Researcher: The target is a LarC family nickel insertion protein from Oscillospiraceae.

Target sequence: MTDEIIELSCNLDDMTPEGVGFALETLLAEGALDAFTTAIGMKKSRPGVMLTCLCRPEEGEKMARLLLRHTTTLGIRETRCKRYILERSLEERETEYGPVRVKRSEGFGVSREKPEYEDLCRIARERGLSLEEVRKLIK

Starting binder sequence: GIDARIPRDIKIYNSARAILAVKDDAGNVLKSQWVDATPDGDDFVAHLERVELDAEYAGQSITLRFTFRDDDGDDLGAAFIKASRSQIRFIN

Modelled complex:
């Protein structure tokens, strides 16, 4: 499947790491899909960071206002992004070591399965095995 | 304590975390923190005993936003709680 998200970015060279960190955490706490920094070189060889926020299209203005409030930027770049996304489901599979929950991802000719970590840990502890050994046993 | 809940699609989602935004009545985020969430039937529940705030915010109306995500980064929704006085510990 596909969907659409917004990427908001600004370049910063005059904030403390603490200040950038608070802005990043605030975006996440207000519902941003993701937020992160990228180290960049700015004018006159000044070190800086690009702060990037990913959000749903309907939240773009909210996240832009948060960026303007919590950083020193005078402007924010917006990019609309199409994403290609796998469909997800959870199934329970019976094994000789008990039930194991399995996360499935499917689409675009790709199919993946990943056993739930906690269920693998349970089997590993019960049987005195490593996680890698358990993964091989329940294939 | 404080219990924030959202519905979970048990056919798709098994685990979650929440990020808490502690907000004043103007919508300013005063602090944020991660909170573990656990499945409880058809819900995810995030639990805290109390929120710690700087005493300078005493007397303000406090709203809590819990934004839930699964371990793959999917947004599961948000819950909003108006905090009572017993749910907040003022420090300093």
């Amino acid at each position: 499947m596909t969907d659409e998200i917004i990427e908001l970015s600004c370049n910063l060279d005059d904030m403390t790491p603490e200040g950038v960190g608070f802005a990043l955490e605030t975006l996440l706490a207000e519902g941003a899909l993701d937020a992160f920094t990228t180290a960049i070189g700015m004018k006159k060889s000044r070190p800086g960071v690009m702060l990037t926020c990913l959000c749903r299209p309907e939240e773009g203005e909210k996240m832009a206002r948060l960026l303007l409030r919590h950083t020193t930027t005078l402007g924010i770049r917006e990019t609309r992004c199409k994403r290609y996304i796998l469909e997800r489901s959870l199934e329970e599979r019976e094994t000789e070591y008990g039930p194991v929950r399995v996360k499935r991802s499917e689409g675009f000719g790709v199919s993946r399965e990943k056993p739930e970590y906690e269920d693998l840990c349970r089997i590993a502890r019960e049987r005195g095995l490593s996680l890698e050994e358990v993964r091989k046993l329940i294939k | 304590g404080i219990d924030a809940r959202i519905p979970r699609d048990i056919k798709i989602y098994n685990s979650a975390r929440a990020i808490l935004a502690v907000k004043d009545d103007a919508g300013n985020v005063l602090k944020s923190q991660w909170v573990d969430a656990t499945p409880d039937g058809d819900d995810f529940v995030a639990h805290l005993e109390r929120v710690e705030l700087d005493a300078e915010y005493a007397g303000q109306s406090i709203t809590l936003r819990f934004t839930f995500r699964d371990d793959d980064g999917d947004d599961l929704g948000a819950a909003f709680i108006k905090a009572s006085r017993s749910q907040i510990r003022f420090i300093n």

Modeller: All structures and effects on binding here are computed predictions, not measurements.

Researcher: The first round changes the binder by Lys11Ser. How does it fare?

Modeller: It ranks lower than the start, which remains the running best. Lys11, in a binder loop, makes a backbone-to-backbone hydrogen bond with target Leu90. With serine, the binder has no reliable predicted placement. Serine offers the same backbone groups, so that contact doesn't explain the drop.

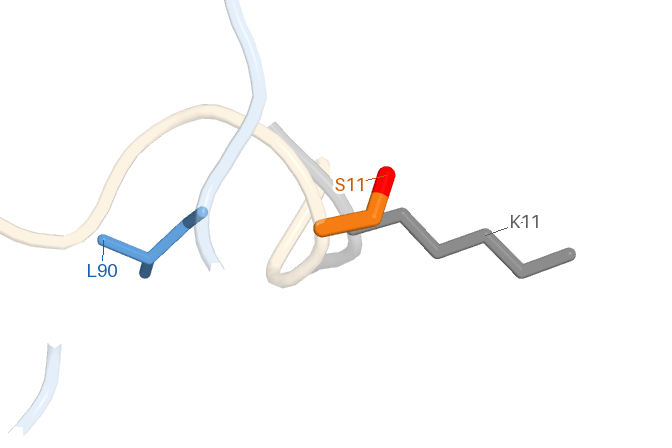
Lys11Ser beside target Leu90, with the old side chain gray, the new one orange and the target's residues blue. Throughout, dashed lines are the polar contacts of just the one model drawn; the discussion ignores those that don't recur across predictions.

Researcher: What about Arg65Trp, on the binder's strand 7?

Modeller: That comes out far behind in the prediction. Arg65 rests against target Glu30, though near the like charge of target Lys62. The tryptophan variant cannot be placed with confidence. A flexible, positive side chain may suit the glutamate better than a bulky, neutral ring.

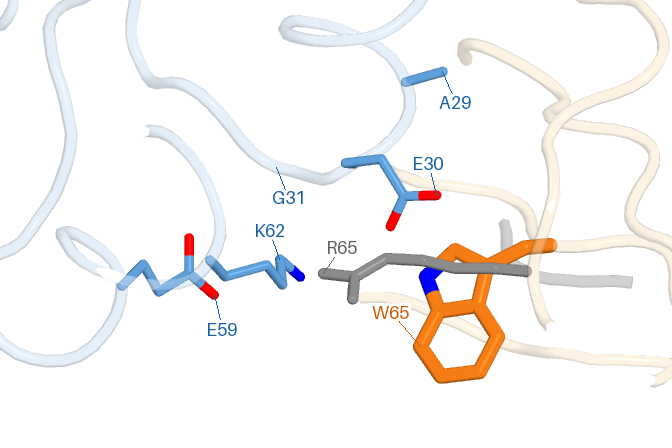
Arg65Trp with target Ala29, Glu30, Gly31, Glu59 and Lys62.

Researcher: And Lys11Phe, Asn28Gly and Arg69Glu together?

Modeller: They rank far lower. Beforehand, Lys11 bonds to target Leu90, the binder's loop residue Asn28 hydrogen-bonds to target Arg69, and the binder's own Arg69, on strand 7, bonds to the backbone of target Ala32 and Leu33. The new arrangement is uncertain. Glutamate cannot donate hydrogen bonds to backbone carbonyls as arginine does, but no single change can be blamed.

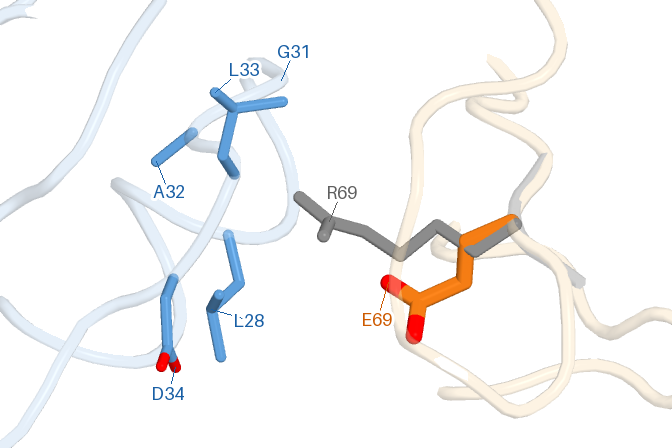
Arg69Glu, laid onto the earlier design's pose, near target Leu28, Ala32, Leu33 and Asp34.

Researcher: How do Gly27Ala, Asn28Trp and Ser32Trp do?

Modeller: This variant falls far behind the start. Gly27, in a loop, only grazes target Glu30, and Ser32, on strand 3, just reaches target Glu25 and Ala29. Asn28 has its bond to target Arg69. The tryptophans might crowd the interface, but no dependable complex emerges to show it.

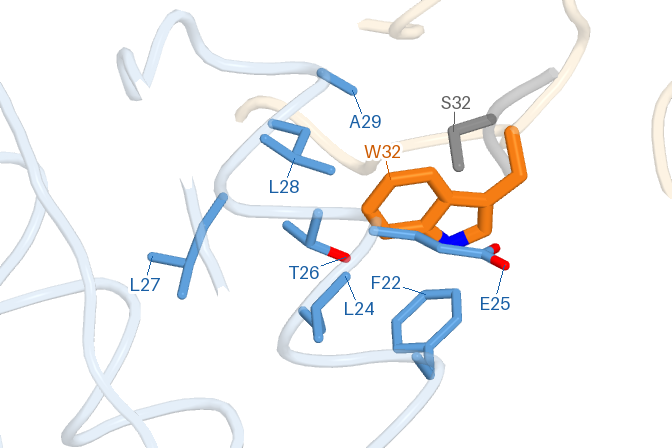
Ser32Trp, laid onto the earlier design's pose, near target Phe22, Glu25, Thr26 and Ala29.

Researcher: What does Asp75Ile do, in a binder loop?

Modeller: It comes out far ahead in the prediction and becomes the running best. Asp75 forms a salt bridge with target Arg56, whereas isoleucine lies against target Gly31 and Leu33. Binder Ser32 also gains a hydrogen bond to target Glu25. Covering that nonpolar patch is plausibly worth more than a salt bridge that competes with water.

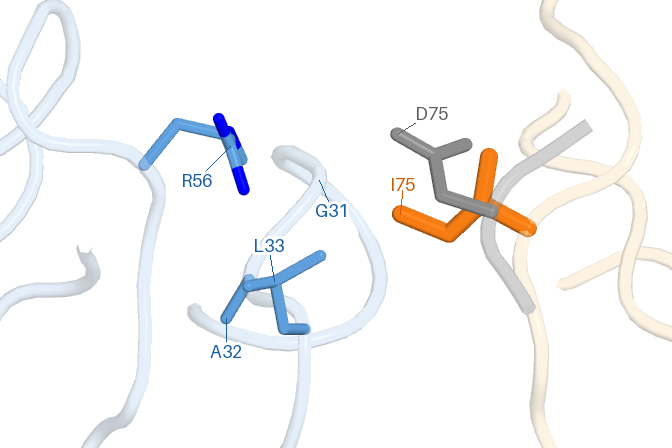
Asp75Ile with target Gly31, Ala32, Leu33 and Arg56.

Researcher: With Ile75 in place, what about Ser32Pro?

Modeller: Proline ranks higher and is carried forward. It trades serine's hydrogen bond to target Glu25 for packing against Phe22, Glu25 and Thr26 on the target's helix, while binder Trp34 gains a bond to that glutamate. These gains seem to outweigh losing Asn14's contact with target Leu90 and a salt bridge from Arg65 to target Glu30.

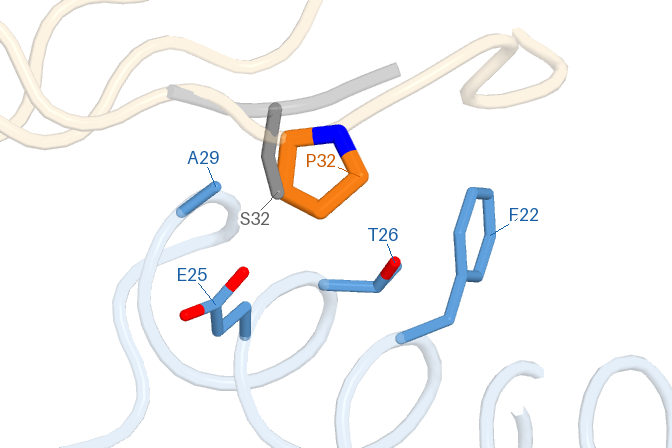
Ser32Pro with target Phe22, Glu25, Thr26 and Ala29.

Researcher: Next come Tyr13Ala, Pro32Thr and Ala55Ser. What happens?

Modeller: They come out ahead, and all three join the running best. Thr32 touches less of the helix than proline but hydrogen-bonds to target Glu25, as Trp34 lets go. In the binder's loops, position 13 only brushes target Leu90 either way, and position 55 has no lasting target contact. Lys11's backbone bond and Asn14's packing with target Leu90 both return. The credit cannot be divided among the changes.

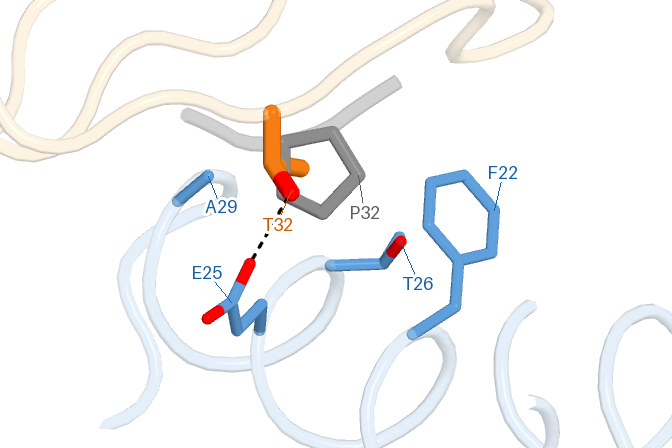
Pro32Thr with target Phe22, Glu25, Thr26 and Ala29.

Researcher: How about Ile19Lys, Leu30Ala and Thr67Met?

Modeller: The set ranks far lower and is dropped. Ile19, on strand 2, sits against target Glu25, Leu28 and Ala29. Leu30, on strand 3, skims target Phe22, and Thr67, on strand 7, hydrogen-bonds to the backbone of target Ala29. The variant has no trustworthy placement. Putting a charge on a largely nonpolar patch and removing threonine's hydroxyl are both possible costs.

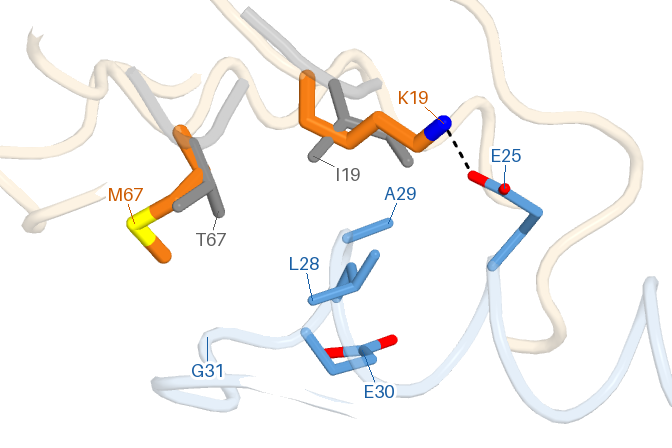
Ile19Lys and Thr67Met with target Glu25, Leu28, Ala29, Glu30 and Gly31.

Researcher: And Leu20Ile, Lys23Asn and Thr32Gln?

Modeller: The prediction puts them far behind the running best. On strand 2, position 20 still hardly meets target Ala29, while Lys23's salt bridge with target Glu30 becomes a hydrogen bond. Gln32 gives up threonine's bond to target Glu25, which Trp34 takes over, and bonds to target Thr26 and the backbone of target Phe22. It also packs more widely, so broader contact alone doesn't ensure a higher rank.

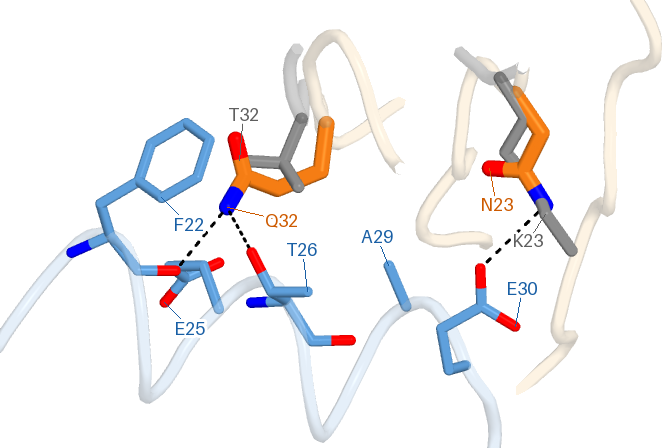
Thr32Gln and Lys23Asn with target Phe22, Glu25, Thr26, Ala29 and Glu30.

Researcher: Where does Lys11Thr land?

Modeller: About level, so the running best keeps lysine. Threonine preserves the backbone hydrogen bond with target Leu90, suggesting that lysine's charge is dispensable. Why serine fares worse in the starting design remains unexplained.

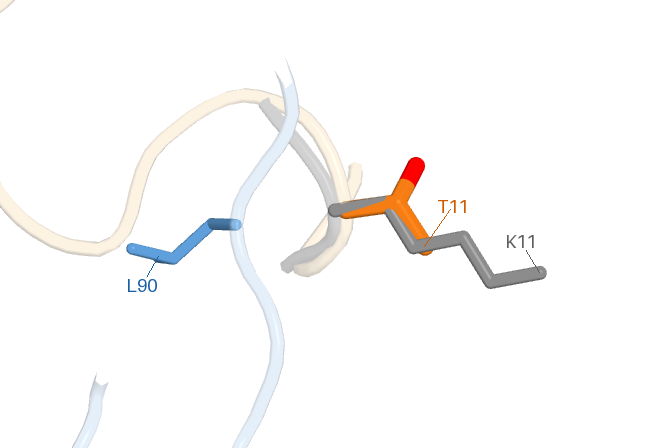
Lys11Thr beside target Leu90.

Researcher: What does Lys23Asn do on its own?

Modeller: It ranks lower. Lysine lies along target Glu30 and pairs with its charge, whereas the shorter, neutral asparagine only hydrogen-bonds to it. A new contact between Thr32 and target Ala29 apparently doesn't compensate. The drop is smaller than with Leu20Ile and Thr32Gln included, suggesting that those add a cost.

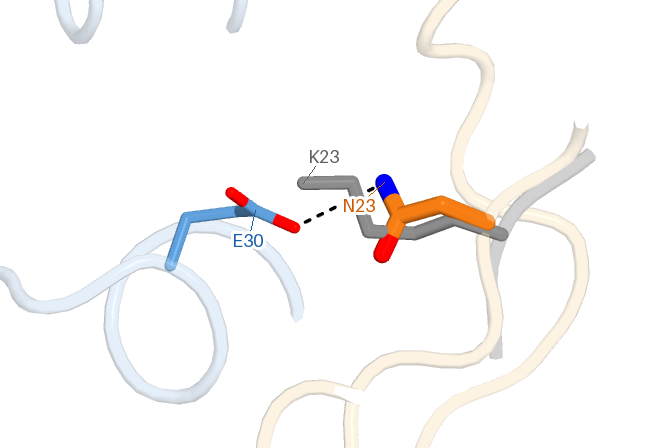
Lys23Asn beside target Glu30.

Researcher: And Thr67Ile?

Modeller: Isoleucine comes out behind. It touches target Ala29 but lacks the hydroxyl that bonds to that residue's backbone. Binder Lys23 and Arg65 also lose their packing against target Glu30, and Arg65 loses its bond to the backbone there. Threonine may help seat this whole group of residues.

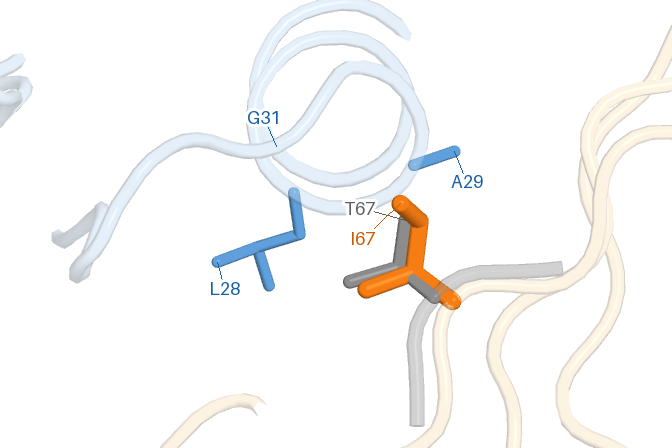
Thr67Ile with target Leu28, Ala29 and Gly31.

Researcher: How does the loop change Asp74Ser compare?

Modeller: The ranking hardly moves, and Asp74 stays. Its salt bridge with target Arg88 becomes a hydrogen bond from serine. A neutral polar partner may be enough because binder Asp72 also pairs with that arginine.

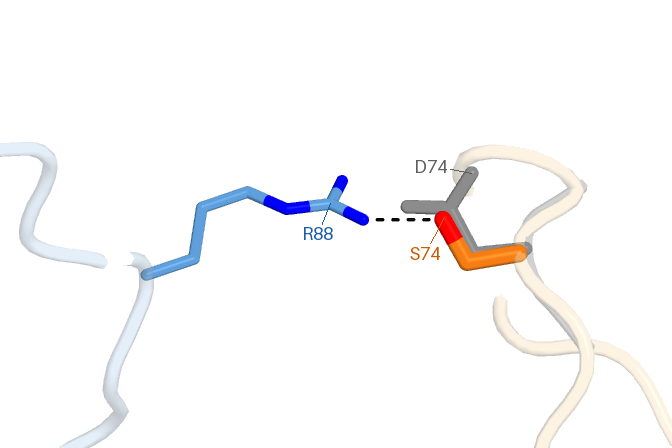
Asp74Ser beside target Arg88.

Researcher: What about a round with Asn14Glu, Ile19Trp and Asp71Thr?

Modeller: That variant ranks far lower. Position 14 shifts from target Leu90 to target Arg101. Trp19 meets the same residues as isoleucine, while Thr32's packing moves from target Glu25 to Ala29. In a binder loop, Asp71's salt bridge with target Lys103 becomes a hydrogen bond. Tryptophan's bulk or the lost charge pair could matter, but neither is isolated.

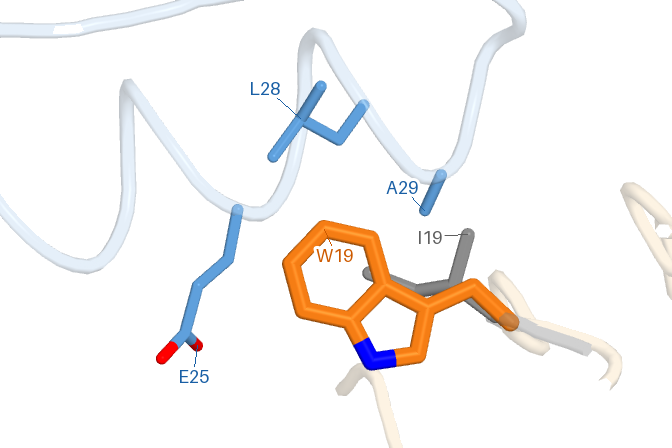
Ile19Trp with target Glu25, Leu28 and Ala29.

Researcher: What is the effect of Ile12Val?

Modeller: It roughly ties with the running best and isn't kept. Either side chain at this loop position makes only glancing contact with target Leu90, so removing a methyl group probably alters little.

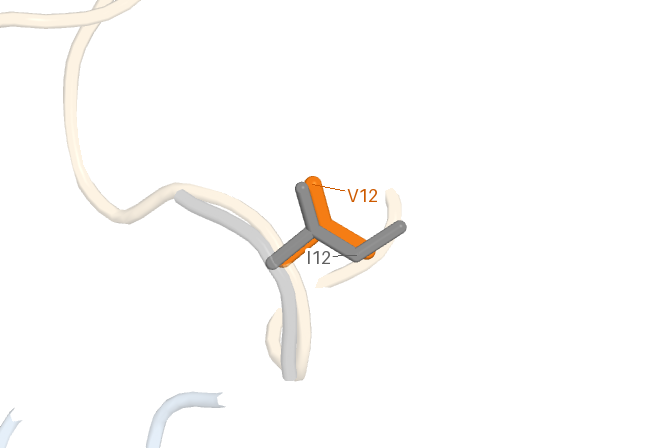
Ile12Val, with no target residue close enough to be drawn.

Researcher: And Leu20Val, Asn28Asp and Arg69Trp?

Modeller: Together they come out behind. Position 20 stays marginal, and Asp28 forms a salt bridge with target Arg69. Binder Arg69 hydrogen-bonds to the backbone of target Leu28, Ala32 and Leu33, whereas tryptophan merely leans on the leucines. Lys23 also stops packing against target Glu30. The lost backbone bonds are a plausible cause, though the changes aren't separated.

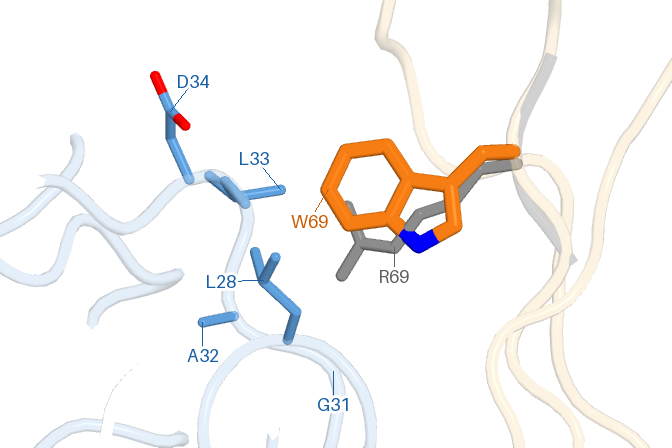
Arg69Trp with target Leu28, Gly31, Ala32, Leu33 and Asp34.

Researcher: How do Ile10Met, Lys11Tyr and Ile19Phe fare?

Modeller: They rank far below the running best. Beforehand, loop residue Ile10 scarcely reaches target Leu90, Lys11 bonds to its backbone, and Ile19 fits against the target's helix. Afterwards, the complex is too uncertain to read. An aromatic ring may be too large at position 19, but the accompanying changes could also be responsible.

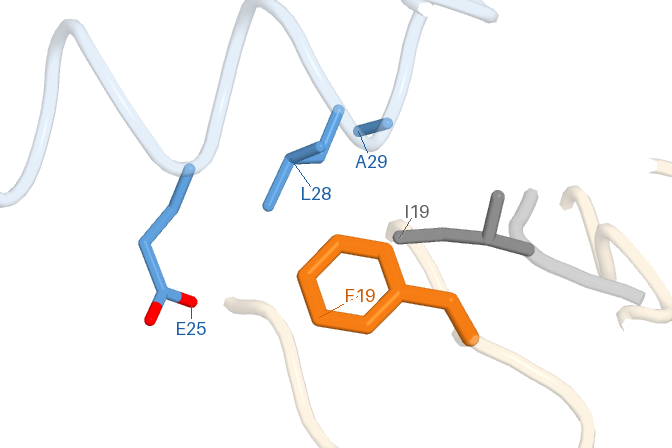
Ile19Phe with target Glu25, Leu28 and Ala29.

Researcher: What about Lys11Asn, Asn28Asp and Thr32Val?

Modeller: They come out about even, leaving the running best unchanged. Asn11 keeps the backbone bond to target Leu90, and Asp28 swaps a hydrogen bond for a salt bridge with target Arg69. Val32 loses threonine's hydrogen bond but nestles against target Phe22, Glu25 and Thr26, while Trp34 bonds to that glutamate, as it does with proline. These exchanges may balance.

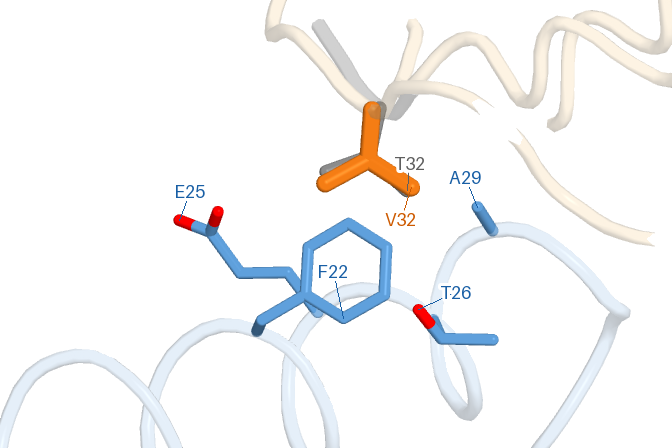
Thr32Val with target Phe22, Glu25, Thr26 and Ala29.

Researcher: Which design is best overall?

Modeller: The one carrying Tyr13Ala, Ser32Thr, Ala55Ser and Asp75Ile relative to the start. It ranks far higher than the start, and its interface is predicted with confidence.

Its sequence is: GIDARIPRDIKIANSARAILAVKDDAGNVLKTQWVDATPDGDDFVAHLERVELDSEYAGQSITLRFTFRDDDGDILGAAFIKASRSQIRFIN

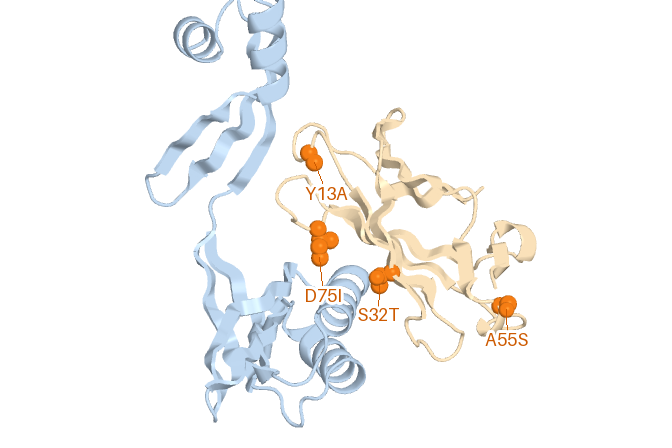
The whole final complex, with the target pale blue, the binder pale orange and the side chains that differ from the start as orange spheres.

Researcher: What does this target want from a binder?

Modeller: The predictions favor nonpolar packing on the target's helix around Ala29 and the residues just beyond it. The clearest case is binder Ile75 against target Gly31 and Leu33. Binder Ile19, Ala21 and Val29 cover the helix itself, though the latter two are never varied. At binder position 32, proline improves on serine, and threonine and valine both do well in combinations, with target Glu25 bonded either directly or by Trp34.

Around that packing, they favor specific polar partners: a positive Lys23 and Arg65 at target Glu30, Thr67's hydroxyl at the backbone of target Ala29, and probably binder Arg69 at the neighboring backbone. The binder's acidic loop, with Asp71, Asp72 and Asp74, faces target Arg88 and Lys103, although serine serves at 74. Position 11 holds target Leu90 through its backbone and tolerates threonine.

The predictions argue against the single changes Lys11Ser, Lys23Asn, Thr67Ile and especially Arg65Trp. With less certainty, because the evidence comes from combined changes, they also disfavor aromatic residues at binder position 11, lysine or aromatics at 19, large side chains at 32, and replacing the binder's Arg69.